Minibinder substitutions against a Bacteroidota ABM domain-containing protein

A tryptophan stands out at this binding site, on a strand beside a tyrosine, with a phenylalanine on a nearby helix and several acidic side chains close by. The target is an ABM domain-containing protein from Bacteroidota, possibly one domain of it, and the binder is a 75-residue minibinder. All structures and effects on binding here are computed predictions, not measurements.

Target sequence: MTKKVFAYIWEYIVKEEYMTEFEKVYGPEGDWVQLFRKGKGYFATDLDQDMHSTNRFLTVDYWNTKEDRDNFHKKYSKEFLELDKHCERFTEQERLIGDFDTTMNRYYKM

Starting binder: EREAVARLVIESARGPLPDLKNSQNLYLFYKAKGALEDGLTAADYEAEVERIARRKGVPESTVRLAFARALLSLQ

A model of the two together, with the target as the first chain:
Amino acid sequence: MTKKVFAYIWEYIVKEEYMTEFEKVYGPEGDWVQLFRKGKGYFATDLDQDMHSTNRFLTVDYWNTKEDRDNFHKKYSKEFLELDKHCERFTEQERLIGDFDTTMNRYYKM
Amino acid sequence: EREAVARLVIESARGPLPDLKNSQNLYLFYKAKGALEDGLTAADYEAEVERIARRKGVPESTVRLAFARALLSLQ
């Protein structure tokens, strides 16, 4: 059985002195995921590190629907902006790769 | 000086206002809205547009339109 979700992918070029803190904050147990979990329909986040350019990371955030993601921003825009401002010091660039309709076979794990 | 920055935002924006369907437009919208709500001045506007554009890898014109869209939402 497959699942369809809304996803978006961000690329980050991370400053060397902030690599550890970036990984903590943007990782699956980090501050971003903790904030997103307040939103109805938040599903998951992946943090991907480029193996050949180790200061380059991608995040993939998954939501059940785009509407759920949009509603999160309407409700939590202040908290989002505060964390975003804090996090700007970690990176040189943060570029949107794109928005996606994602088909996946990820399952609930017991 | 809210009127001064509002005039600058309106006068410098060229093109159709962005829809918020894609994540880029949405995040730029909320970034711009937050800056305006925090009291971004006319004196700092151009520098903030350039800073956001550089960090996000988008044209300054795209950022200016996000500010125009955000300004409209606050009226």

The binder's second helix lies across the site. Its S23 hydrogen bonds to target R69 and D99, Y27 sits among target Y8, W10, H73 and F80, and K31 pairs with target D84 and E88. From the third helix, binder R51, R55 and K56 reach target E88 and E94. Every substitution is made in the binder, on the best design so far, called the baseline.

Next to the baseline, the N22P, Q24A, R51D, K56R mutant is predicted to bind far worse. A24 gives up the contact with target L96, D51 loses the salt bridge to target E88, and P22 makes no lasting contact. R56 pairs with target D84 and E88 as well as E94, but that evidently does not compensate. No single substitution can be blamed, and none is kept.

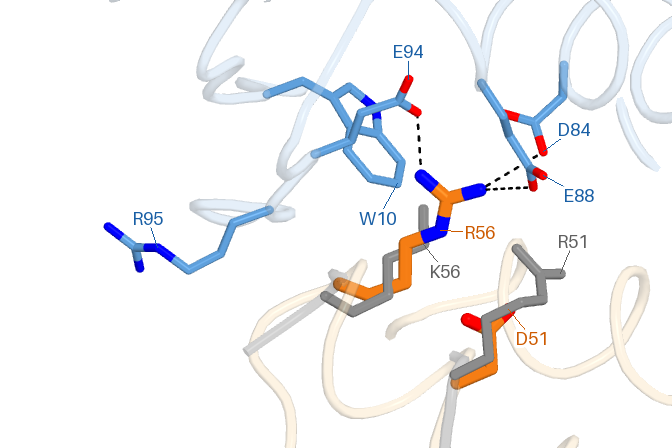
K56R and R51D near target D84, E88 and E94, with old side chains in gray, new ones in orange and target residues in blue. Throughout, dashed lines are the polar contacts of just the one model drawn; the text follows the consensus of the predictions, so the two can differ.

Summary for K31I: a predicted setback. The lysine on the second helix forms salt bridges with target D84 and E88, whereas isoleucine only rests against target L81. A hydrophobic contact seems a poor exchange for a positive charge beside these carboxylates.

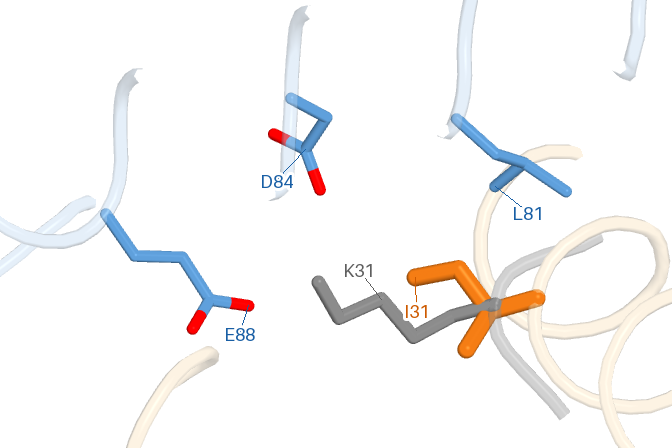
K31I with target L81, D84 and E88.

For Q24R, the predicted outcome is a loss of affinity. Arginine lies against target L96 as glutamine does, and finds no charged partner. Nearby, binder S23 shifts from target L96 to Y8, and binder L26 from target R69 to D70. The contacts do not clearly explain the loss.

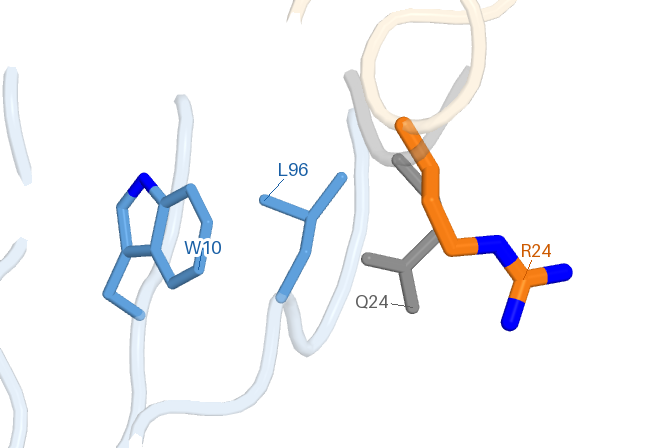
Q24R with target W10 and L96.

Compared with the baseline, R55E is expected to bind far worse. The arginine hydrogen bonds to the target backbone at E88 and T91 and to the T91 side chain, and forms a salt bridge with E94. Glutamate loses all of these and puts a negative charge near target D84, E88 and E94, so repulsion probably adds to the cost.

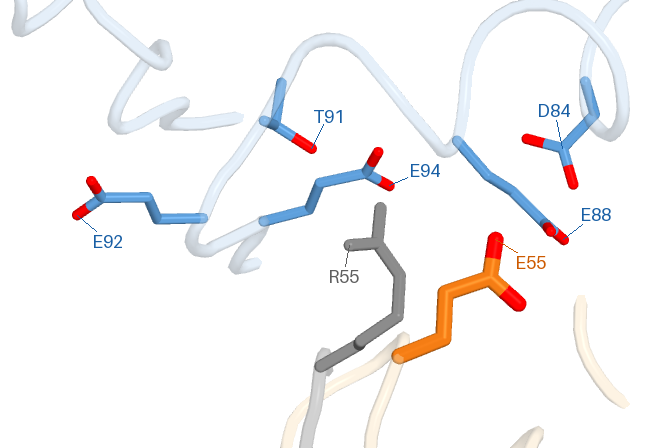
R55E with target D84, E88, T91 and E94.

K31N comes out as a setback in the prediction. Asparagine, like isoleucine, touches target L81 and drops the salt bridges to D84 and E88. Binder R55 swings toward target D84 and loses its hold on the backbone of E88 and T91. Polarity alone does not appear to replace the reach and charge of lysine.

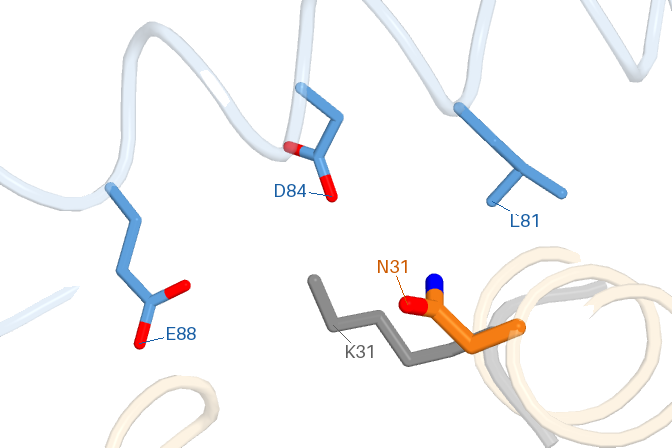
K31N with target L81, D84 and E88.

The computed outcome for K56E is weaker binding. The side chain still lies against target E94, but a salt bridge becomes a meeting of like charges, the likely source of the loss. Binder S23 also loses its backbone hydrogen bond to target D99.

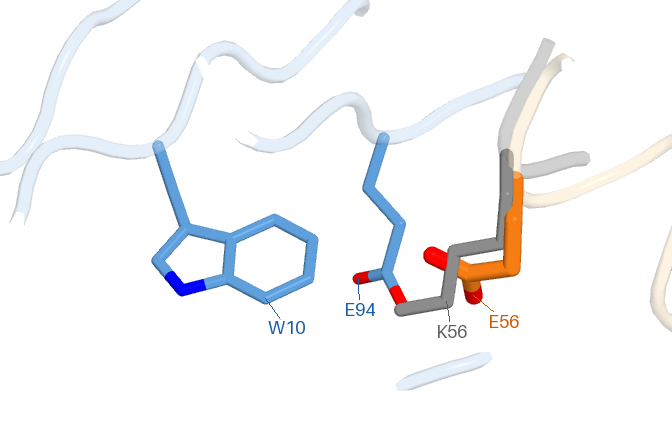
K56E with target W10 and E94.

Against the baseline, S23W is predicted to bind far more weakly. The mutant cannot be placed on the target with confidence, so its contacts are unknown. Serine fits between target R69, L96 and D99, hydrogen bonding to the charged pair, and there is probably no room there for an indole ring.

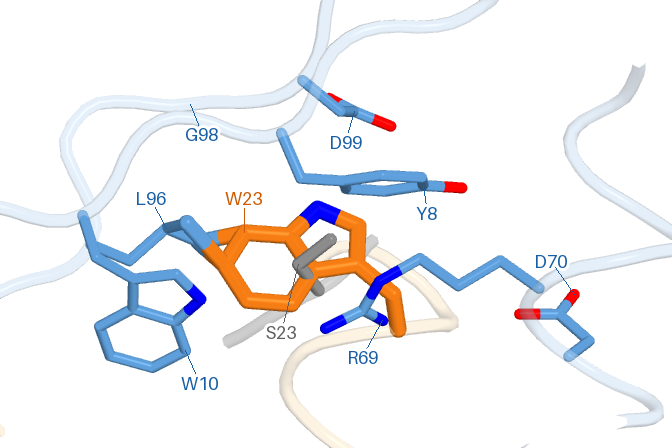
S23W with target residues including R69, L96 and D99.

In summary, R55N is a modelled setback. Only the backbone-to-backbone hydrogen bond with target E94 survives, a bond that needs no particular side chain. Asparagine appears too short to reach target E88 and T91. The loss is smaller than with glutamate, as expected if a neutral residue avoids the repulsion.

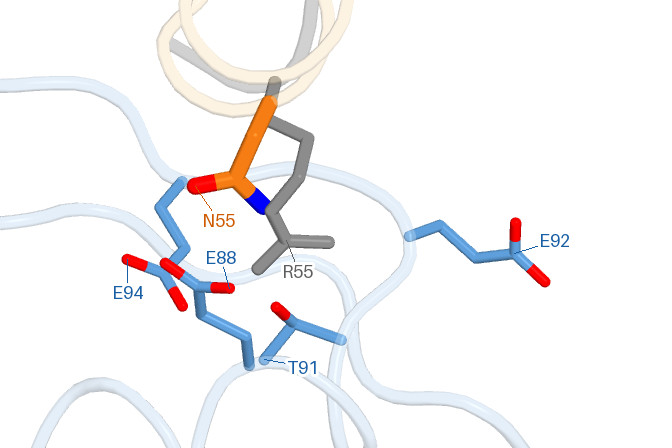
R55N with target E88, T91 and E94.

For K21S, Q24K, R51E and R55K together, the prediction is essentially no change in affinity. K55 retains the hydrogen bonds to target E88, T91 and E94, though not the E94 salt bridge. S21 keeps the backbone hydrogen bond to target K66, and K24 still touches target L96. E51 loses the salt bridge to target E88, which binder K56 picks up. Lysine thus looks like a workable stand-in at 55, and R51 is dispensable in this combination. The baseline stays as it is.

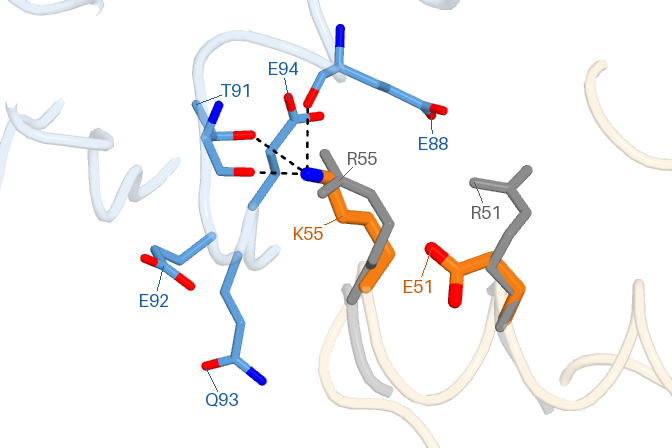
R55K and R51E with target E88, T91 and E94.

Next to the baseline, L20Y is predicted to bind better. The leucine, in the loop before the second helix, only grazes target K66, and the tyrosine has no persistent target contact. Elsewhere, binder S23 gains a contact with target Y8 and binder K56 with target W10, while binder D38 loses its salt bridge to target K85. The benefit may be indirect, through the shape of the loop, but the contacts do not settle it. L20Y joins the baseline.

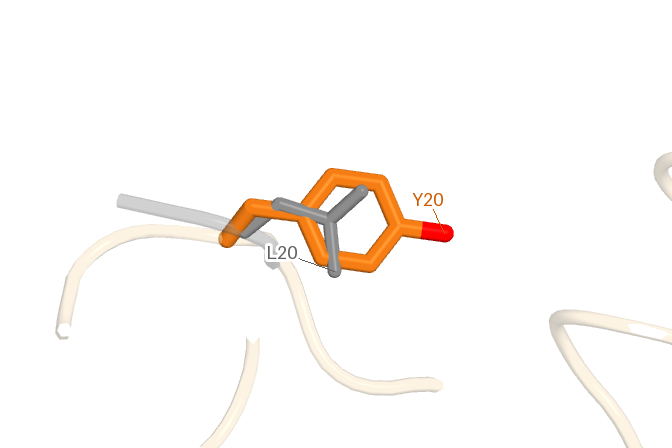
L20Y, with no target residue close enough to be drawn.

Summary for E11S, N22E, E50A and R51D: a large predicted setback. Binder positions 11 and 50 are out of steady contact with the target before and after. E22 brings a negative charge to the edge of target L96 and D99, and D51 again forfeits the salt bridge to target E88. Either could contribute, as could changes within the binder's own helices. The mutant is dropped.

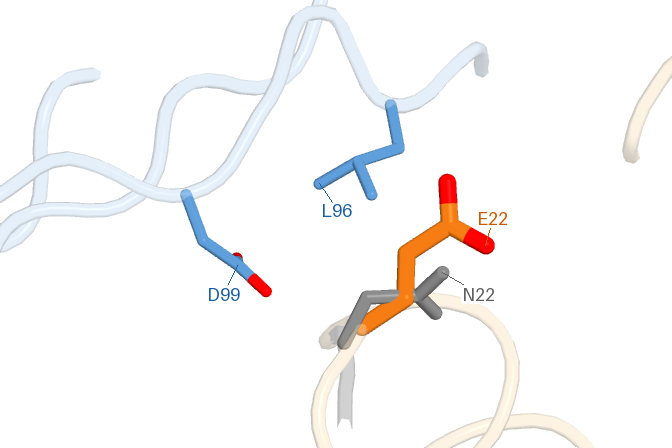
N22E with target L96 and D99.

With G34P, the predicted outcome is lower affinity. Both residues just brush target L81, but proline lacks the backbone NH that a helix needs and may distort the second helix. In keeping with that, binder S23 loses contact with target Y8 and L96, and binder L26 with target R69, although binder Y27 and Y30 gain hydrogen bonds to target H73.

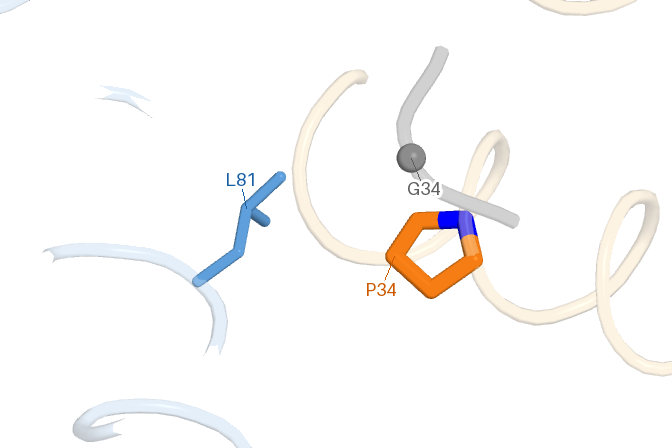
G34P with target L81.

Relative to the baseline, the N22T, G57E, L71V, L72V mutant is expected to bind better. In the loop after the third helix, glycine scarcely reaches target Q93, while E57 lies along Q93 and R95 and forms a salt bridge with R95, despite the like charge of target E11 nearby. T22 only skims target D99, and the valines in the fourth helix make no steady target contact. Binder Y27 also gains hydrogen bonds to target Y8 and R69. E57 is the most visible explanation, but it is not tested alone. All four substitutions enter the baseline.

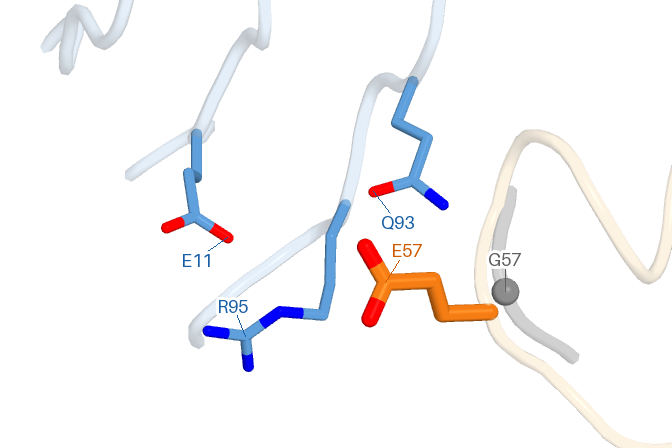
G57E with target E11, Q93 and R95.

Taken together, K21R, K31Y, E50R and E57G are a large setback in the prediction. Y31 trades the salt bridges with target D84 and E88 for contact with L81, as the other replacements of K31 do, and the return to glycine at 57 removes the pairing with target R95. R21 remains at the fringe of the site and R50 away from it. The lost charge pairs are plausible causes, though their shares cannot be separated.

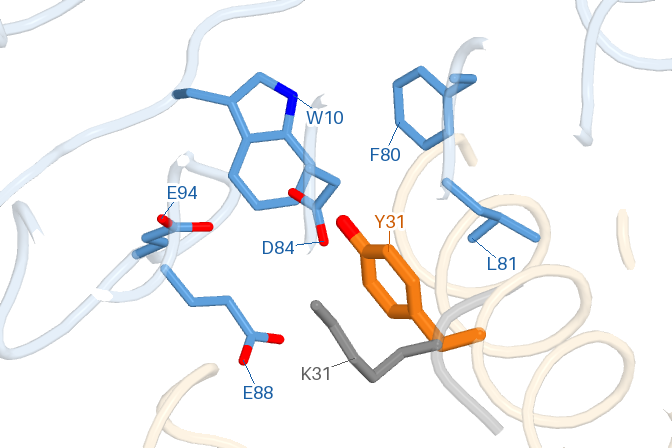
K31Y with target residues including L81, D84 and E88.

For V5I, E11S, R51D and S73D, the computed outcome is a large loss of affinity. Of these positions only 51 meets the target, where aspartate turns the salt bridge with E88 into a like-charge approach. Binder Y27 also moves from target Y8 toward D84. Every mutant carrying R51D fares far worse, but it never appears alone, and the mutant carrying R51E holds level, so negative charge at 51 is not a full explanation.

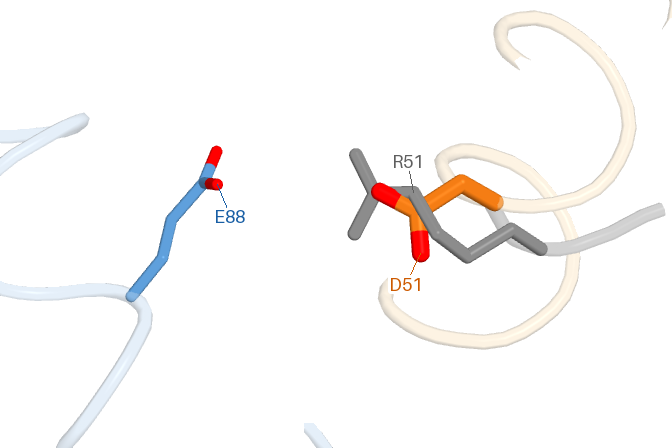
R51D with target E88.

Compared with the baseline, the S23K, Y27H, D38Y, R54Q mutant is predicted to bind far worse. No reliable bound arrangement emerges, so only the old contacts can guide an explanation. Lysine crowds the serine's place and brings a positive charge toward target R69, histidine offers less surface than tyrosine to the target's aromatic cluster, and Y38 cannot form the salt bridge with target K85. R54 is peripheral, just reaching target Q93. The result resembles S23W, but any of the substitutions may contribute.

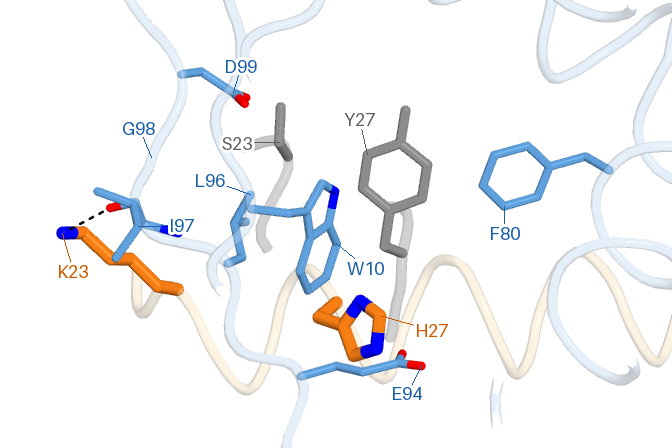
Y27H and S23K with target residues including W10, F80, L96 and D99.

The best design overall carries L20Y, N22T, G57E, L71V and L72V. It is predicted to bind far better than the starting binder, with a confidently modelled interface.

Final binder: EREAVARLVIESARGPLPDYKTSQNLYLFYKAKGALEDGLTAADYEAEVERIARRKEVPESTVRLAFARAVVSLQ

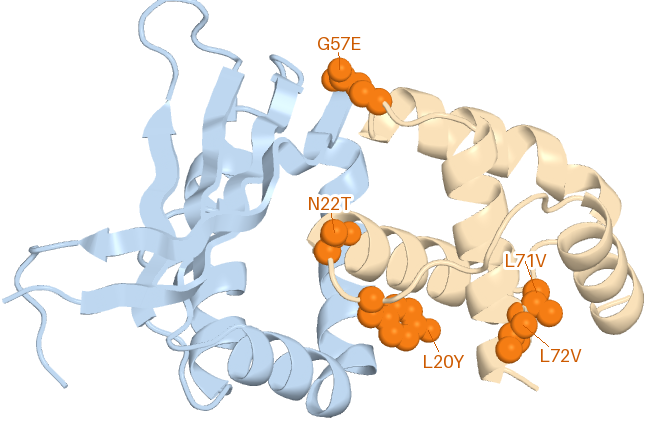
The final complex, with the target in pale blue, the binder in pale orange and side chains that differ from the start as orange spheres.

The predictions favor a small hydrogen-bonding residue at binder position 23, between target R69 and D99, and an undistorted second helix that presents Y27 to target Y8, W10, H73 and F80 and Y30 to H73, S77 and L81. The case for these tyrosines rests mainly on their contacts. Facing target D84, E88 and E94, the predictions favor long, positive side chains: lysine at 31 and 56, and arginine or possibly lysine at 55, where the side chain also reaches the T91 backbone. Tyrosine at 20 helps for unclear reasons, and glutamate at 57, opposite target R95, is supported only in combination. They disfavor bulk at 23, arginine at 24, uncharged residues at 31, proline at 34, asparagine at 55, glutamate at 55 or 56 and, less certainly, aspartate at 51.